# Interface mutations in a nanobody designed against a bacterial DUF4399 domain-containing protein

The starting design was a 115-residue nanobody (VHH) that sat against strands and adjoining loops of its target, a bacterial DUF4399 domain-containing protein. All structures and outcomes described here were predicted computationally, and none was verified by experiment.

Target sequence: MQKFKLKMLVLSMGLALAPSLATAGEHTGKDHTGPYFISPKNGETVSSTFTVVMGIEAMKVHKAGEIIEGTGHHHLIIDGAYVPEHKAVPADKQHIHFGKGQTETEVTLSPGKHTLTLQFANGIHQSYGKKMSTTIEVNVK

Starting design: QLQLVESGGGLVQAGGSMRLSCAASRNIETYFVGWHRQAPGKQRELVAKIADDDTFYADSVKGRFTISRDNTKNTVYLQMNSLKVEDTAVYYCAAQDYEDGDLYWGQGTQVTVSS

Modelled complex:
Amino acid sequence: MQKFKLKMLVLSMGLALAPSLATAGEHTGKDHTGPYFISPKNGETVSSTFTVVMGIEAMKVHKAGEIIEGTGHHHLIIDGAYVPEHKAVPADKQHIHFGKGQTETEVTLSPGKHTLTLQFANGIHQSYGKKMSTTIEVNVK
Amino acid sequence: QLQLVESGGGLVQAGGSMRLSCAASRNIETYFVGWHRQAPGKQRELVAKIADDDTFYADSVKGRFTISRDNTKNTVYLQMNSLKVEDTAVYYCAAQDYEDGDLYWGQGTQVTVSS
């Protein structure tokens, strides 16, 4: 058995955003309430096999199995919409579950325009809804 | 957990045909399964992929290669027709589970196309 692995330590993206806090103290704290793509970026052109790196700050990533408050795991939806809150995320060719707490994966897609949606869900795969989802578009060569 | 074993590689003349098999150690109905290849000095590239009844082919093999599967044997096939010298590579089977996202690779099988 072979497994590839690409270990990426996500350290809050390395952004030094603290200097704007004095002027941004009136902003809501919703900038990263849902999951987000560390890569690829929205609108990026990618090869037919590429790496998706997934982040989230509002909850902790935890393996599937049991419901643990404040935790969940990622799901990647290819060419589909977010999953409504409380509904189970399907497991099929459009809905990939990262139930071991993975934060990165290789993806292979046909050439053309695709949407990629991240959906966060609890330990028994019940969706946290639209506010815990993010959609980007990629152009696959 | 999942083991993939490729077979069917070997030496073949240009213009010939060959069928590769990827036997899985368990049911793979919830998996994407694909064939990748790595030619000498090149990066590994996706050749063909199957998920349920959806298939994908790299431009370099369209019309010549066909991916298929037999769920009763937990096996995915790559039929390679009209082989060219540039198809020479180690061919790897890979599978990714829809349900847990794990990606598994076989050990590879050599395909050599002689002119």

Residues are numbered sequentially along each chain, not by an antibody scheme. In the binder's CDR3, Tyr98 and Gly101 formed backbone hydrogen bonds with target His97, and Asp102 formed a salt bridge with target Lys100. Phe32 of CDR1 and Ala51 and Asp54 of CDR2 gathered around target Lys93. Also in CDR2, Lys49 bonded to the backbone of target Thr108, and Phe56 rested on target Ser110 and Pro111. Each design was made from, and compared with, the best one so far, called the template.

## The target loop around Lys93

The first mutation was binder Tyr98 to Thr, replacing a residue that lay against target Ala91, Asp92 and Lys93. The design scored below the template. It could not be placed reliably on the target, perhaps because threonine is too short to cover the loop as a ring does.

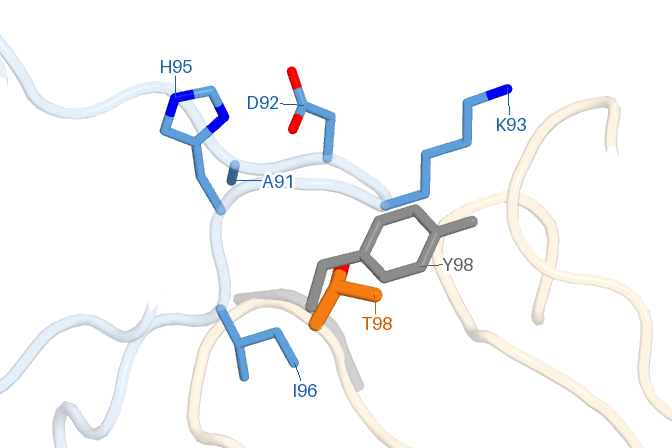
Tyr98 to Thr, overlaid on the template's pose, with the old side chain gray, the new one orange, and target Ala91, Asp92, Lys93, His95 and Ile96 blue. Throughout, dashed lines are the polar contacts of just the one model drawn; only those that persist from model to model count as bonds in the text.

Binder Asp52, which only grazed target Lys93, was mutated to Tyr. Predicted affinity was lower, and the binding mode became uncertain. A negative charge near the lysine may have helped even without close contact.

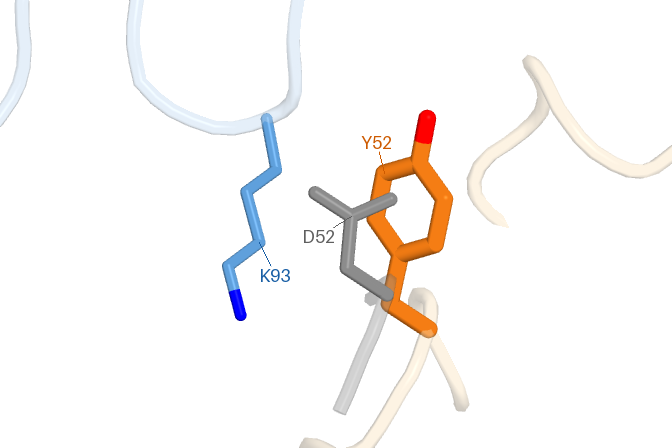
Asp52 to Tyr, beside target Lys93.

The same lightly engaged Asp52 was next mutated to Gln. This too was disfavored by the calculation and gave no dependable placement. Since an amide and an aromatic ring had both fallen short, the lost charge seemed a likelier cause than bulk alone.

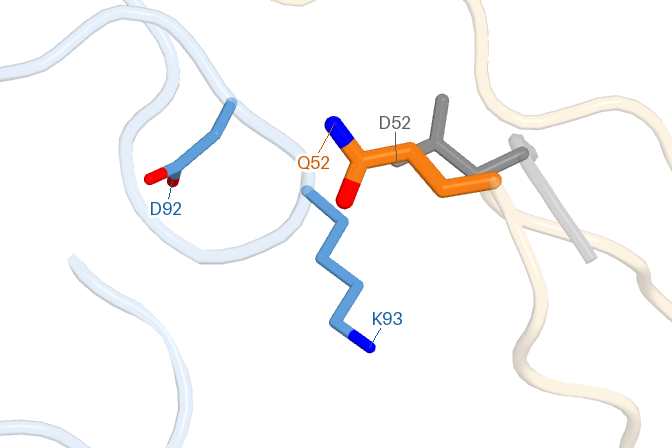
Asp52 to Gln, with target Asp92 and Lys93.

## CDR3 and the target from His97 to Thr108

Still in the starting design, binder Leu103 was mutated to Arg. The leucine had made only glancing contact with target Phe4 and Glu106. The design ranked higher and became the template. The pose shifted, and Arg103 lay along target Glu106, forming a salt bridge with it and a hydrogen bond to target Thr108. Binder Gln96 also gained a hydrogen bond to the Glu106 backbone. A long, positive side chain probably suited this polar strand better than a hydrocarbon did.

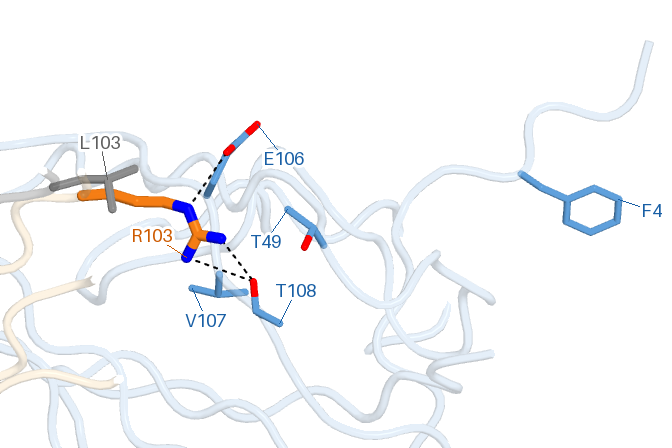
Leu103 to Arg, with target Phe4, Glu106 and Thr108.

Binder Arg103 to Lys kept the charge of the residue that bridged target Glu106 and Thr108. Predicted binding was weaker. Lysine preserved the salt bridge but not the packing or the bond to Thr108. Binder His36 also lost contact with Thr108, and binder Gln96 lost its new bond. Arginine's branched guanidinium group can engage several partners, which may explain the difference.

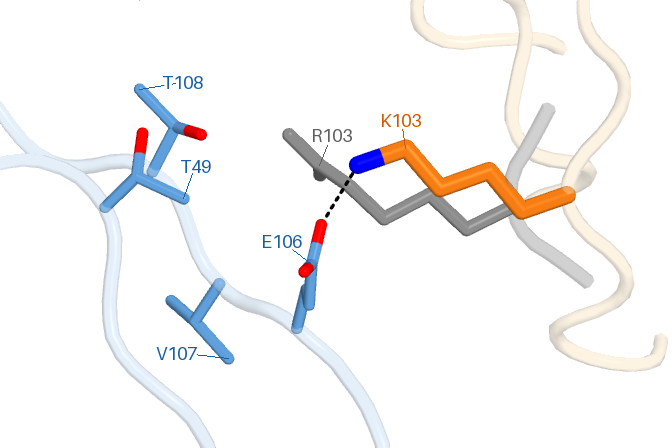
Arg103 to Lys, with target Glu106, Val107 and Thr108.

The next design combined binder Gly101 to Phe with Asp102 to Met. The glycine had paired with the backbone of target His97, and the aspartate had engaged target Lys100 and Gln102. It scored far below the template, and no reliable complex emerged. Crowding at the backbone pairing and loss of the salt bridge were both plausible causes.

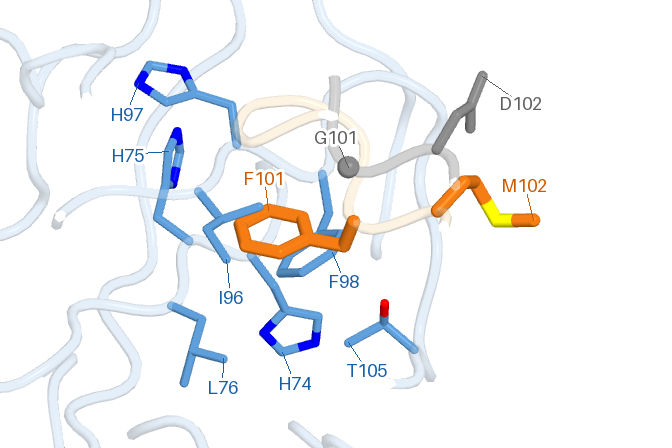
Gly101 to Phe and Asp102 to Met, overlaid on the template's pose, near target Ile96, His97 and Phe98.

Binder Phe56 to Ile was paired with Arg103 to Tyr, altering the ring on target Ser110 and Pro111 and the partner of target Glu106. Predicted affinity was lower. Ile56 contacted target Leu109 and Ser110, while Tyr103 scarcely reached target Thr105 and Glu106. Binder Lys49 and Gln96 lost their bonds to the target backbone. The missing salt bridge probably contributed, although the two mutations were not separated.

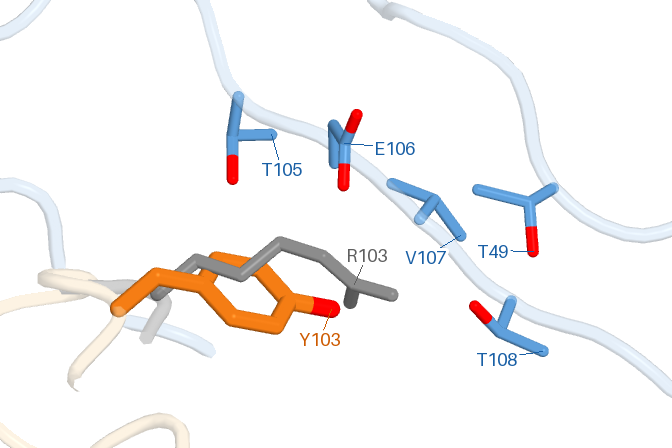
Arg103 to Tyr, with target Thr105, Glu106 and Thr108.

Binder Arg103 to Gln put a neutral amide in place of the group bonded to target Glu106 and Thr108. The calculation strongly disfavored it and left the binder's position unresolved. Hydrogen-bonding ability apparently could not substitute for arginine's charge and reach.

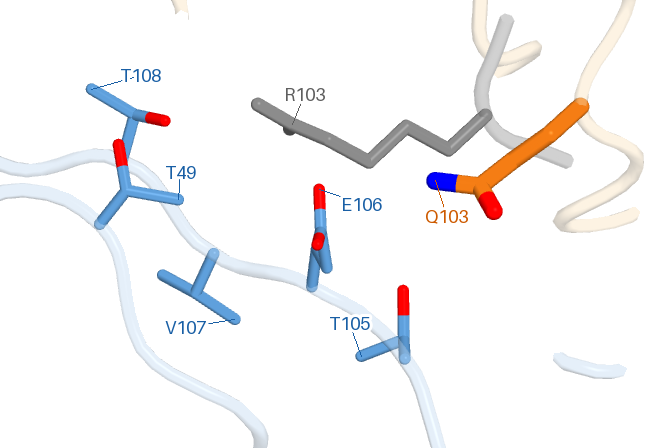
Arg103 to Gln, with target Thr105, Glu106 and Thr108.

Binder Glu99 to Ser, at a residue that just brushed target Ala91 and His97, was then combined with Arg103 to Lys opposite target Glu106. The design ranked about level with the template, which was retained. Ser99 remained peripheral, and Lys103 kept the salt bridge. Binder Lys49 traded its backbone bond for other contacts with target Thr108, and binder Asp52 settled against target Lys93, while binder His36 and Phe56 lost some packing. Because lysine alone had ranked lower, the serine may have compensated, though its own contacts did not show how.

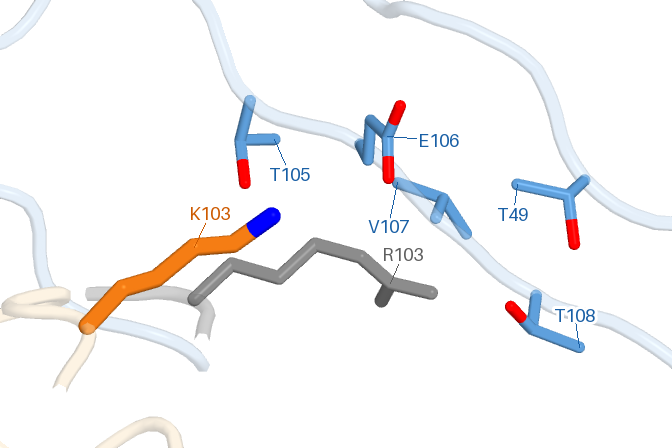
Arg103 to Lys in the double mutant, with target Thr105, Glu106 and Thr108.

## Around target Lys93 and Lys100

Binder Ala51, which sat against target Lys93, was mutated to Gln. Predicted binding was much weaker, with no well-defined arrangement of the two chains. There was probably little room for a longer side chain beside the lysine.

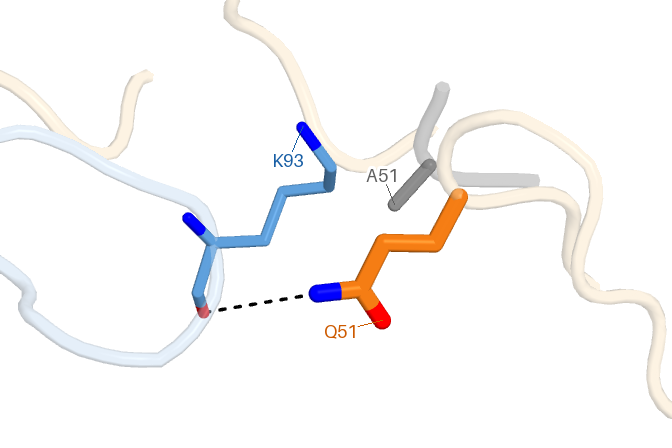
Ala51 to Gln, beside target Lys93.

Binder Asp54 to Tyr and Asp100 to Leu were made together. In the template, these aspartates formed salt bridges with target Lys93 and Lys100, respectively, and the Asp100 backbone bonded to target Gln102. The design ranked far lower and could not be positioned with confidence. Removing acidic partners from both lysines was a likely cause, but each mutation's share was unknown.

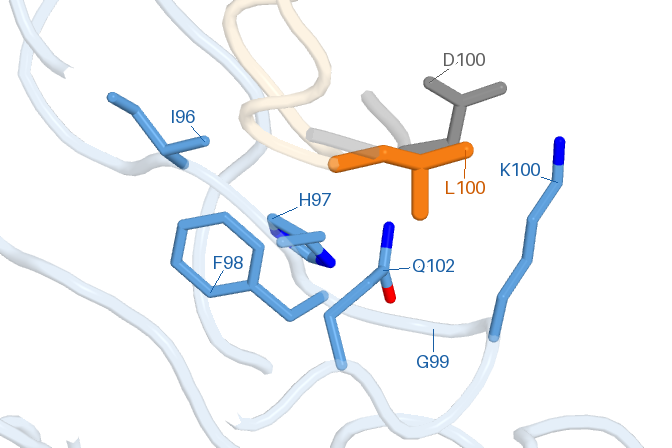
Asp100 to Leu, overlaid on the template's pose, with target His97, Lys100 and Gln102.

Binder Gly101 to Tyr with Asp102 to Ser again changed the residues facing target His97, Lys100 and Gln102. Predicted affinity was far lower, and the pose was indeterminate. As in the earlier pair, a ring had replaced glycine and a negative charge was gone, and either change could have been responsible.

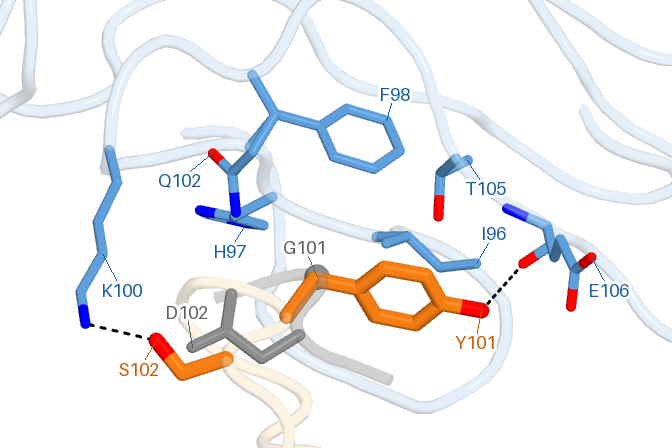
Gly101 to Tyr and Asp102 to Ser, with target His97, Lys100 and Gln102.

Binder Phe32, which leaned on target Lys93 and Ile96, was mutated to Trp. The calculation favored this design, and Trp32 joined Arg103 in the template. The tryptophan contacted target Thr108, and the binder's framework Trp105 gained a hydrogen bond to target Glu106. The larger ring may have filled the space between the chains more fully.

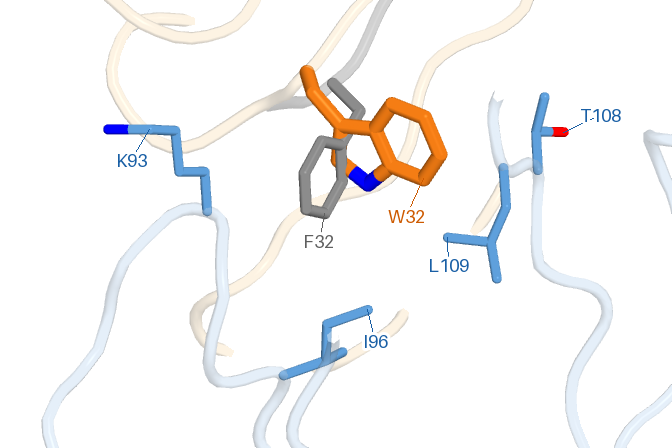
Phe32 to Trp, with target Lys93, Ile96, Thr108 and Leu109.

Binder Asp52 to Glu lengthened the acidic side chain at the fringe of target Lys93. Predicted binding was essentially unchanged, so Asp52 was kept. Glu52 formed a salt bridge with Lys93, and binder Trp32 moved from target Thr108 to lie against Lys93 and bond to its backbone. The result fitted a preference for negative charge at position 52, with no evident benefit from closer pairing.

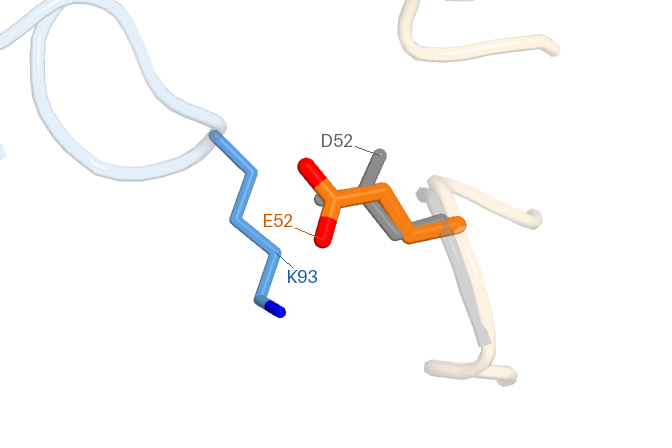
Asp52 to Glu, beside target Lys93.

Binder Phe56 to Tyr was combined with Tyr98 to Trp. Phe56 had covered target Ser110 and Pro111, while Tyr98 had contacted target Ala91, Asp92, Lys93 and Ile96 and paired with the His97 backbone. The design scored above the template and replaced it. Both new residues kept the same partners, so the contacts did not explain the gain. Larger aromatic side chains may have fitted these surfaces better, but neither mutation could be credited alone.

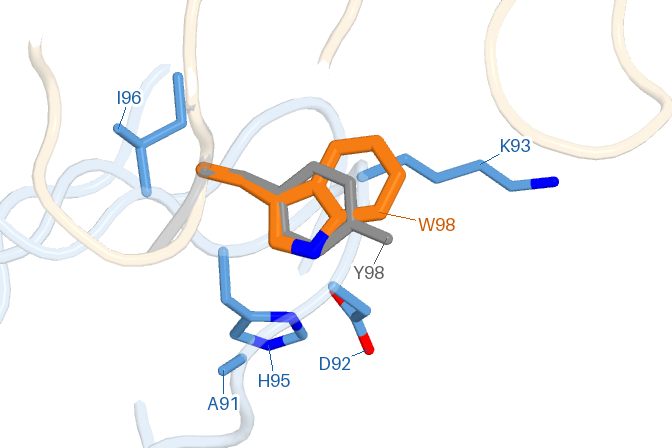
Tyr98 to Trp, with target Ala91, Asp92, Lys93, His95 and Ile96.

## The interface as a whole

The best design carried Phe32 to Trp, Phe56 to Tyr, Tyr98 to Trp and Leu103 to Arg. It ranked far higher than the starting design, and its interface was predicted with confidence. Binder Trp32 lay against target Lys93 and bonded to its backbone, while framework His36 and Leu46 contacted target Thr108.

Final design: QLQLVESGGGLVQAGGSMRLSCAASRNIETYWVGWHRQAPGKQRELVAKIADDDTYYADSVKGRFTISRDNTKNTVYLQMNSLKVEDTAVYYCAAQDWEDGDRYWGQGTQVTVSS

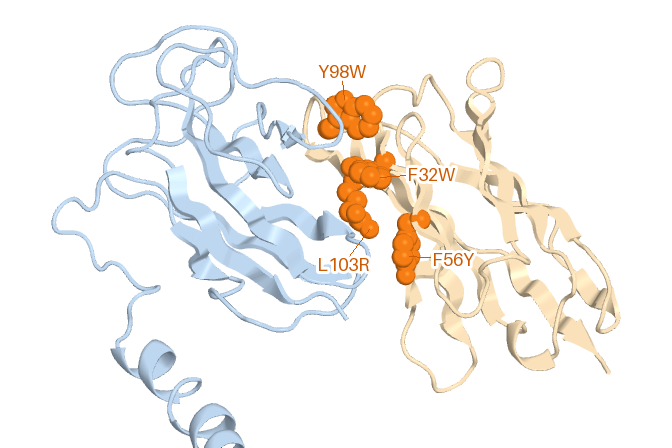
The final complex, with the target pale blue, the binder pale orange, and side chains that differ from the start shown as orange spheres.

The predictions favored a binder that complemented the target's charges. Opposite target Glu106, that meant arginine at position 103, with lysine keeping level only alongside Ser99. Near target Lys93 it meant Asp or Glu at 52. The binder's aspartates at 54, facing Lys93, and at 100 and 102, facing target Lys100, also appeared worth keeping, although they were changed only in double mutants.

The calculations also favored aromatic packing around the target's Lys93 loop, with tryptophan at binder position 32 and a large ring at 98. Binder Trp98 was favored together with Tyr56, which covered target Ser110 and Pro111. Small residues were preferred at binder position 51 and probably at 101, where glycine paired with the backbone of target His97. The changes to avoid, by these predictions, were neutral residues at 52 or 103, loss of the interface aspartates, a short side chain at 98, and added bulk at 51 or, less certainly, 101.